Scientist: The target is the chemotaxis protein CheW from Xanthomonas perforans: LDVMPGDADVAAQYLTFQLDGETFATSILGIREIIQYRAPTPVPSMPDCVRGVINLRGAVVPVVDLQSRLGRADSTIGKRSCIVIVASEQAQGTQVIGVLVDAVNAVIEQAEQDIEAA

The starting nanobody, numbered sequentially along its chain, is: QVQLVESGGGSVQAGGSLRLSCAASGSIYSIKEMGWYRQAPGKQRELVAAIYFGVIIHYADFVKGRFTISRDNAKNTVYLQMNSLKPEDTAVYYCKAAVLLSPSETKLYVYWGQGTQVTVSS

A model of the two together, with the target as the first chain:
């Protein structure tokens, strides 16, 4: 096993969510909150995968749509649609983004093999 | 100016394990997607696993818990731990990265690695 820069948890917890019938996951440690869908305000200078921005208690949060990044049609908004607010670690520091999802499923535990991203 | 270097491929018997590694180098402002695709002879390249925005993980359905993607932000490196390998996993595995090259750029640039062969014999 390669030595990782951080220690891996014996069991890590992930939120799973649906996008176009497919399951995605993110660590619960990065989740700030989950909010009901609100239409983002488009911003012309943003990358194609950014649907727009929302105002979250005074902070401007970009909302991304992974279906556009995957080369698919933009997500269709339904009654279970929501935005998962996550902290995304970047080289320049932590960025908070909203991820548009079709539905949030459940928290699951995933046993990692004592390996973290290296 | 951006290069992806894969390693870790090889031949194993069914049920075996391999660990793939891919390091991105060059002038990169931010990585928005990094992951693994595979292509078997006569087939189209297909997603295996990816990490988006450093935090969102997606696995193809055929993975079924057998593979684990992970990353090291400090080294711009992604790993694919492949367990319980099957002969149908035989393919060339490619690293993909979608990046911003500068803070003023809105276009994502897509880069691919050279590919590393994985062969699983029955």
């Amino acid at each position: 096993l390669d030595v990782m820069p951080g220690d891996a948890d014996v069991a890590a917890q992930y939120l799973t969510f649906q996008l176009d019938g497919e399951t995605f996951a993110t660590s619960i440690l990065g989740i700030r909150e989950i909010i009901q869908y609100r239409a983002p305000t488009p911003v012309p200078s943003m990358p194609d995968c950014v649907r727009g921005v929302i105002n979250l208690r005074g902070a401007v949060v970009p909302v991304v749509d992974l279906q556009s990044r995957l080369g698919r049609a933009d997500s269709t908004i339904g009654k279970r649609s929501c935005i998962v607010i996550v902290a995304s670690e970047q080289a320049q520091g932590t960025q908070v983004i909203g991820v548009l999802v079709d539905a949030v499923n459940a928290v699951i535990e995933q046993a990692e093999q004592d390996i973290e991203a290296a | 100016q951006v290069q992806l270097v894969e390693s870790g491929g090889g031949s194993v018997q069914a049920g075996g394990s391999l660990r793939l590694s891919c390091a991105a180098s060059g002038s990169i402002y931010s990585i928005k997607e990094m992951g693994w695709y595979r292509q078997a002879p006569g087939k189209q390249r297909e997603l295996v696993a990816a990490i988006y925005f450093g935090v969102i993980i997606h696995y193809a359905d055929f993975v079924k818990g057998r593979f684990t993607i992970s990353r090291d932000n400090a080294k711009n490196t992604v790993y694919l731990q492949m367990n319980s390998l099957k002969p149908e996993d035989t393919a060339v595995y490619y690293c993909k990265a979608a990046v911003l090259l500068s803070p003023s750029e809105t276009k994502l640039y897509v880069y691919w690695g050279q590919g590393t062969q994985v062969t699983v014999s029955s």

Colleague: The structures and outcomes here are all computed predictions, not laboratory measurements.

Scientist: What does Tyr52→Lys/Phe53→Pro/Val55→Gln do in the nanobody's CDR2?

Colleague: Predicted affinity decreases sharply, and the mutant has no reliable binding position. Originally, Tyr52 rests on the target's Phe24, Leu66 and Leu70, Phe53 on its Cys49, Val64, Leu66 and Ile97, and Val55 on its Ser88. Losing two aromatic rings from such a hydrophobic surface is plausibly costly, though no single substitution can be blamed.

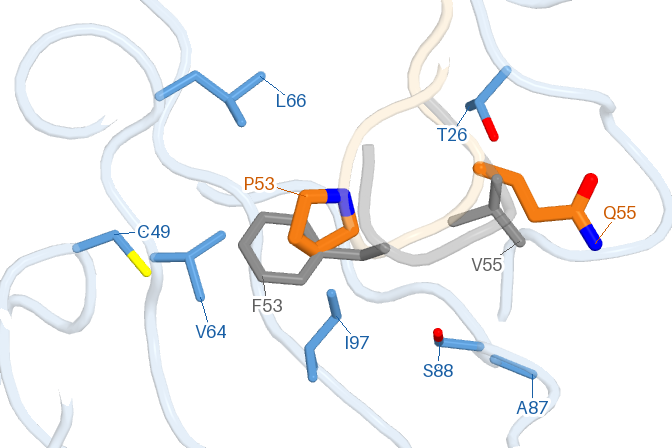
Val55→Gln and Phe53→Pro overlaid on the earlier pose near Thr26, Leu66 and Ile97, with old side chains gray, new ones orange and target residues blue. Throughout, dashed lines are the polar contacts of just the one model drawn; a bond that most other predictions lack is treated as absent in the text.

Scientist: And Thr106→Ser, in CDR3?

Colleague: Predicted affinity is essentially unchanged. Threonine lies against the target's Ser45 and Met46, while serine only grazes that loop as the binder shifts. The missing methyl group seems to matter little. The starting design remains the template.

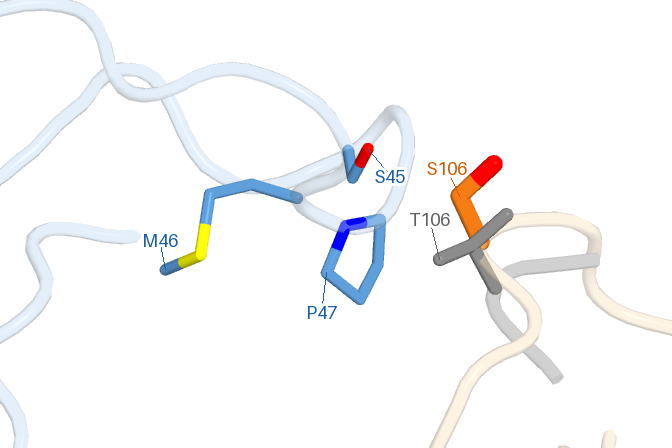
Thr106→Ser beside the target's Ser45, Met46 and Pro47.

Scientist: What about Ile57→Phe, in CDR2?

Colleague: That increases predicted affinity. The backbone hydrogen bond to the target's Ala25 survives a shift in pose, and the ring now reaches its Ile115. The added hydrophobic contact probably helps. This mutant becomes the template.

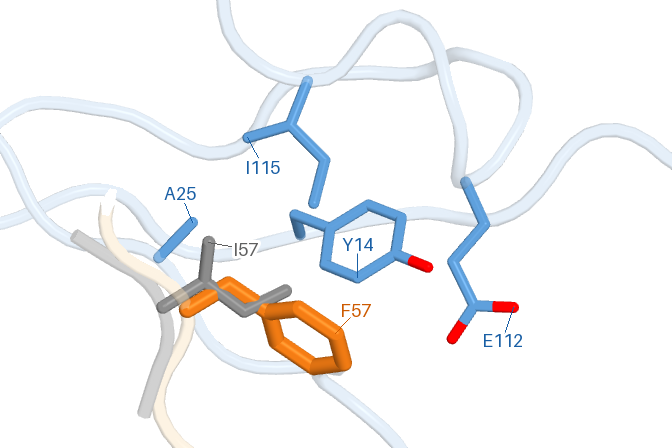
Ile57→Phe with the target's Tyr14, Ala25 and Ile115.

Scientist: How does Ser104→Gly/Glu105→Asp/Leu108→Glu fare in CDR3?

Colleague: Predicted affinity holds about level, so the template stays. Positions 104 and 105 make no lasting contact before or after. Leu108 leans on the target's Cys49 and Arg69, whereas Glu108 forms a salt bridge with Arg69. Meanwhile, CDR3 loses contacts with the target's Pro47 and Asp48, so gains and losses may cancel.

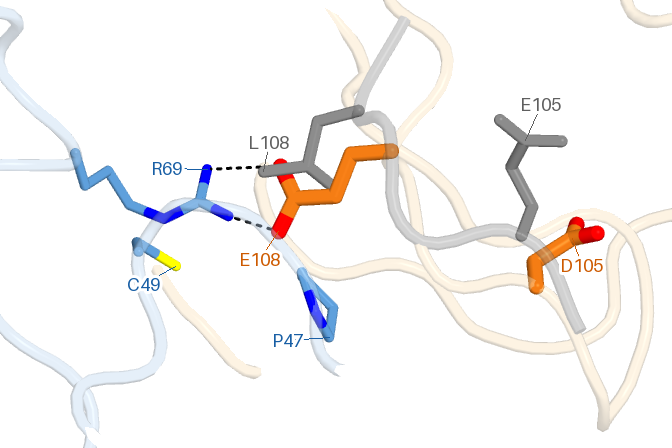
Leu108→Glu and Glu105→Asp, shown with the target's Pro47, Cys49 and Arg69.

Scientist: What happens with Phe53→Tyr/Val55→Pro/Phe57→Val?

Colleague: There is a large decrease in predicted affinity, with no dependable placement on the target. Tyrosine may bring a hydroxyl into Phe53's nonpolar site. Proline has no backbone NH and restricts the chain, which could disturb Val55's hydrogen bond to the target's Thr26. Valine also removes the ring at 57. Any of these could contribute.

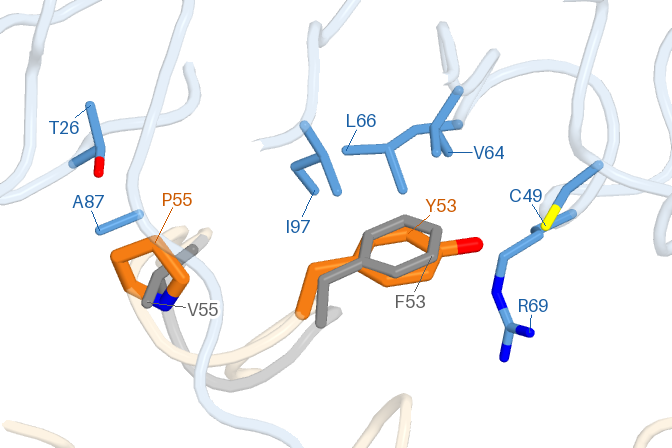
Phe53→Tyr and Val55→Pro near the target's Thr26, Val64, Leu66 and Ile97.

Scientist: And Phe53→Thr/Ile56→Phe/Leu100→Val?

Colleague: Predicted affinity decreases steeply, and the pose is again uncertain. In the template, Ile56 fits against the target's Phe17, Phe24 and Thr26, and Leu100 in CDR3 against its Pro47. A ring might crowd position 56, while threonine is probably too small and polar to replace Phe53. Their effects cannot be separated here.

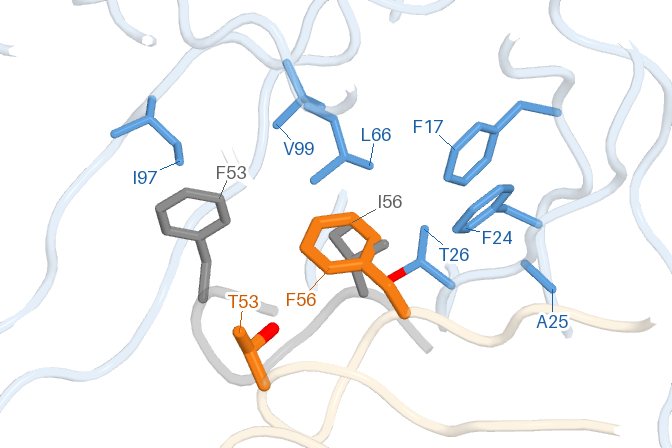
Ile56→Phe and Phe53→Thr by the target's Phe17, Phe24 and Leu66.

Scientist: What comes of Lys32→Arg/Leu100→Tyr/Ser104→Gly?

Colleague: Predicted affinity increases, and all three enter the template. In CDR1, Lys32 only brushes the target's Gln90 and Gln95, but Arg32 settles against its Cys49. Tyr100 keeps leucine's contact with the target's Pro47, where a ring can stack well, and Gly104 makes no stable contact. The improvement belongs to the combination.

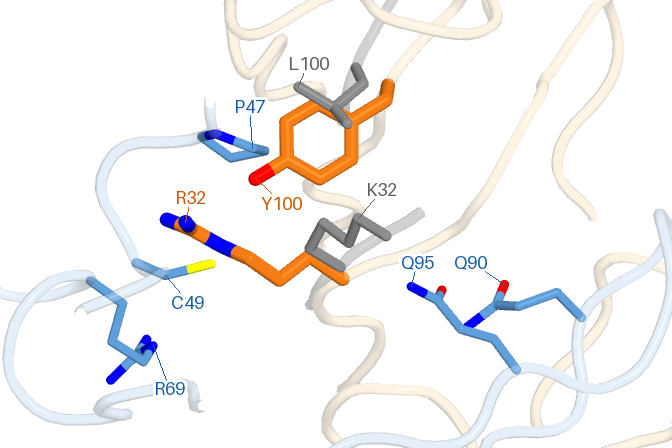
Lys32→Arg and Leu100→Tyr with the target's Pro47, Cys49, Gln90 and Gln95.

Scientist: How about Arg32→Thr/Ile56→Arg/Thr106→Ala?

Colleague: A large decrease in predicted affinity follows, and the nanobody docks differently. Thr32 leaves the target's Cys49, and Ala106 loses its Ser45–Pro47 loop. Arg56 abandons the hydrophobic patch around the target's Phe17 and Phe24, lying along its Val86–Ser88 and hydrogen bonding to its Leu29 backbone. That patch probably cannot accommodate a charge, though the other substitutions may hurt too.

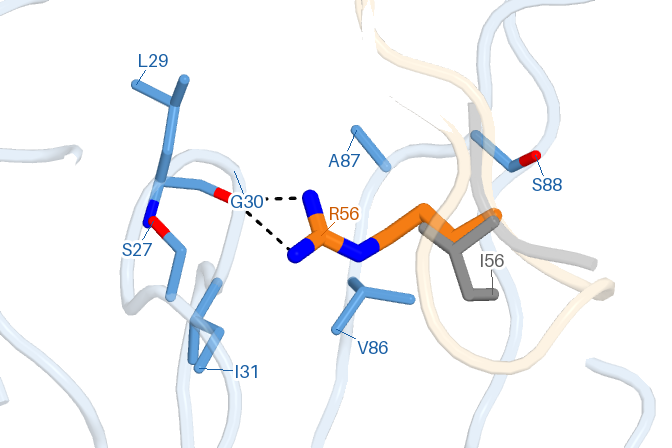
Ile56→Arg, with the old binder overlaid on the new pose, near the target's Leu29 and Val86–Ser88.

Scientist: What does Arg32→Ser do alone?

Colleague: It decreases predicted affinity greatly. Serine trades the contact with the target's Cys49 for a hydrogen bond to its Arg69. The binder shifts, Val55 leaving the target's Ser88 and Thr106 its Pro47. This isolates position 32, and suggests that a long, basic side chain helps seat the nanobody.

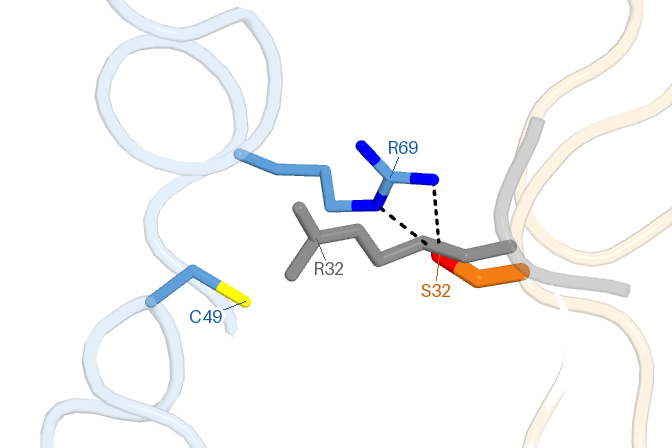
Arg32→Ser with the target's Cys49 and Arg69.

Scientist: And His58→Lys/Leu108→Glu?

Colleague: This pair increases predicted affinity and joins the template. His58 hydrogen bonds to the target's Glu22 and touches its Phe24; Lys58 lies against both, its charge possibly suiting the glutamate. Position 108 goes from no regular contact to sitting near the target's Asp48, a like-charge pairing that doesn't explain a gain. The pose also shifts: Glu33 and Tyr52 release the target's Arg69, while Arg32 adds contacts with its Gln67 and Ser68 and a hydrogen bond to its Leu66 backbone. Neither substitution can take sole credit.

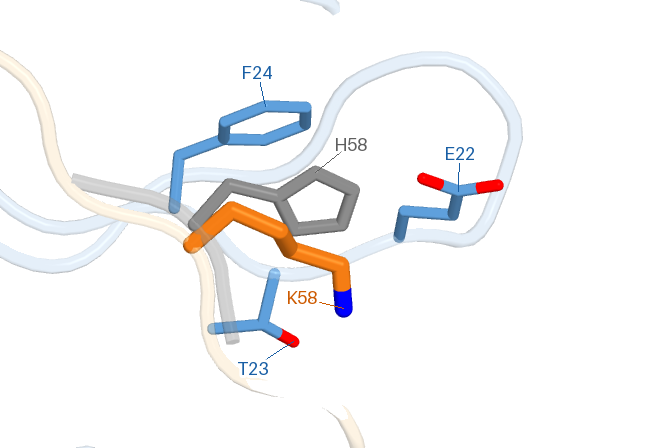
His58→Lys beside the target's Glu22, Thr23 and Phe24.

Scientist: What about Tyr29→Arg/Tyr52→Phe?

Colleague: Predicted affinity hardly moves, and the template is kept. Position 29 in CDR1 hydrogen bonds to the target's Gln92 through its backbone, which arginine does too. Phe52 covers the target's Phe24 and Leu66 just as tyrosine does, so the hydroxyl appears dispensable.

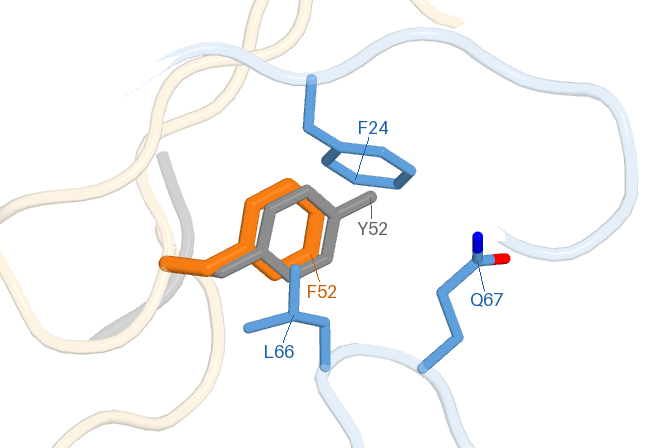
Tyr52→Phe with the target's Phe24, Leu66 and Gln67.

Scientist: What is the effect of Phe57→Tyr?

Colleague: Predicted affinity decreases. Tyrosine keeps the backbone bond to the target's Ala25 and adds contact with its Tyr14, so the local contacts don't explain the drop. Farther away, Arg32 loses its hold on the target's Cys49, Leu66 and Gln67, which may be the cost.

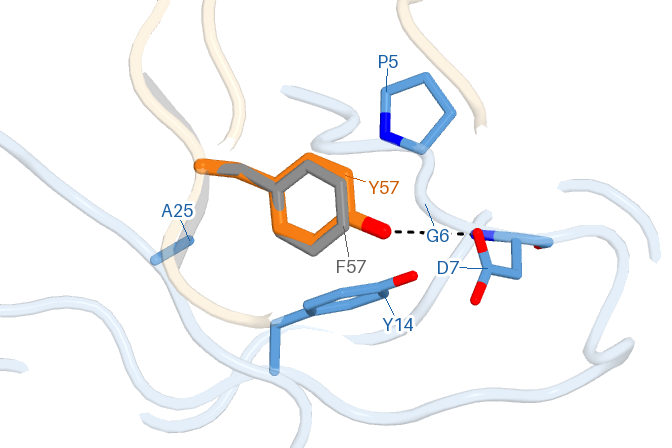
Phe57→Tyr near the target's Tyr14 and Ala25.

Scientist: And Phe53→Asn/Phe57→Tyr/Thr106→Met?

Colleague: The decrease in predicted affinity is large, with a different binding mode. Asn53 leaves the hydrophobic site for the target's Ile31 and Ile34. Tyr57 loses the bond to the target's Ala25, and Met106 moves from its Ser45–Asp48 loop to its Thr94. Tyr57 alone costs less, so the other substitutions probably add to the damage, with polar Asn53 a likely contributor.

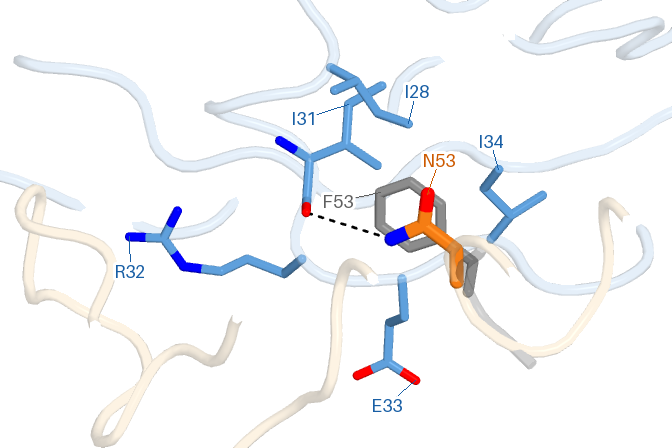
Phe53→Asn, with the old binder overlaid on the new pose, near the target's Ile31 and Ile34.

Scientist: How does Arg32→Val/Tyr100→Phe/Gly104→Ser compare?

Colleague: Its predicted affinity decreases. Val32 touches the target's Arg69 in place of arginine's wider set of contacts. Phe100 stays on the target's Pro47 but lacks tyrosine's hydrogen bonds to its Asp48 and Cys49 backbone, suggesting a role for the hydroxyl. Position 104 still has no stable partner.

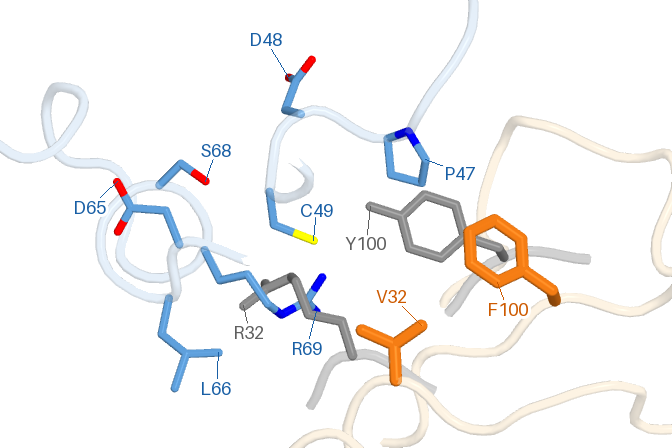
Arg32→Val and Tyr100→Phe with the target's Pro47, Asp48, Cys49 and Arg69.

Scientist: What about Arg32→His/Val55→Ser/Tyr59→Leu?

Colleague: Here predicted affinity decreases as well. His32 only skims the target's Cys49 and Arg69. Ser55 keeps the backbone bond to the target's Thr26 and swaps contact with its Ser88 for a hydrogen bond to its Ala87 backbone. Position 59 stays clear of the target, while Tyr100 loses its hydrogen bonds. The result fits a preference for reach at 32, without isolating it.

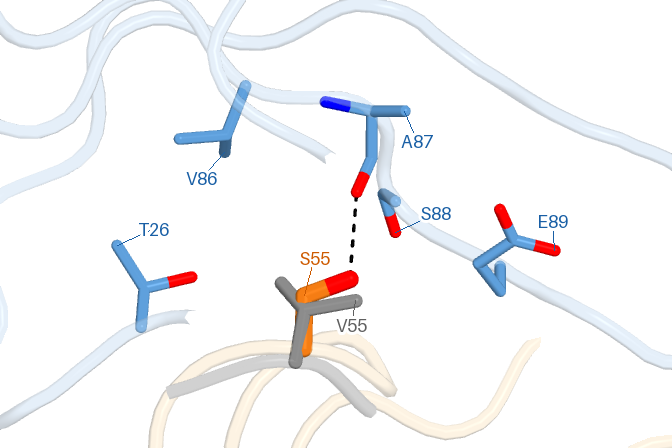
Val55→Ser beside the target's Thr26, Ala87 and Ser88.

Scientist: And Tyr52→Ser/Tyr59→Asp/Tyr100→Glu?

Colleague: Predicted affinity decreases markedly, and the binder adopts another pose. Ser52 gives up the target's Phe24 and Leu66 for a hydrogen bond to its Arg69. Asp59, replacing a residue with no lasting contact, lands near the target's Glu22, and Glu100 disengages from the loop carrying its Asp48. Lost aromatic contact and repulsion between acids are both plausible causes.

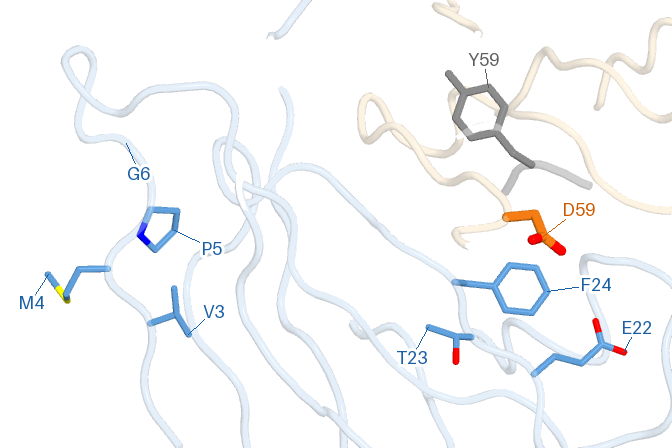
Tyr59→Asp near the target's Glu22, Thr23 and Phe24.

Scientist: Which design comes out best overall?

Colleague: The template carrying Lys32→Arg/Ile57→Phe/His58→Lys/Leu100→Tyr/Ser104→Gly/Leu108→Glu. Its predicted affinity increases greatly over the start, and its interface is modelled with confidence.

Its sequence is: QVQLVESGGGSVQAGGSLRLSCAASGSIYSIREMGWYRQAPGKQRELVAAIYFGVIFKYADFVKGRFTISRDNAKNTVYLQMNSLKPEDTAVYYCKAAVYLSPGETKEYVYWGQGTQVTVSS

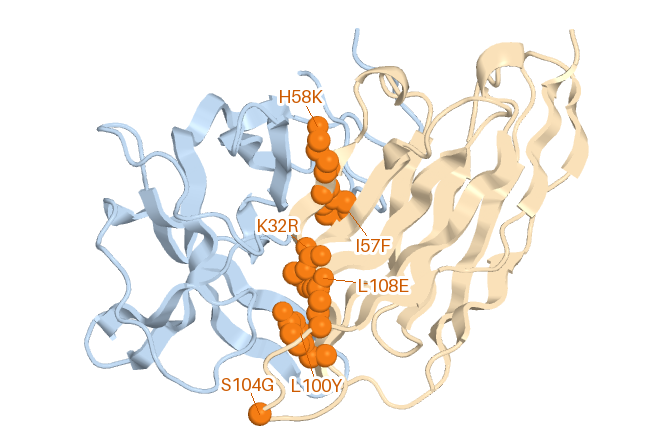
The whole final complex, with the target pale blue, the binder pale orange and side chains that differ from the start as orange spheres.

Scientist: So what does this target want from a binder?

Colleague: The predictions favor a hydrophobic CDR2 against the target's Phe17, Phe24, Val64, Leu66, Ile97 and Val99. That means an aromatic ring at binder position 52, phenylalanine at 53 and isoleucine at 56. Val55 and Phe57 supply backbone hydrogen bonds to the target's Thr26 and Ala25, and at 57 phenylalanine is preferred to isoleucine or tyrosine.

Around that core, they favor Arg32 reaching the target's Cys49 and Leu66–Ser68, and Tyr100 pairing ring contact with hydrogen bonds at its Pro47–Cys49. Lys58 fits beside the target's Glu22, and threonine or serine serves at 106.

They disfavor short side chains at 32 and, on evidence from combined substitutions, proline at 53 or 55, small polar or charged residues at 52, 53 and 56, and acids at 59 and 100. A new hydrogen bond or salt bridge to the target's Arg69 is no assurance of higher predicted affinity.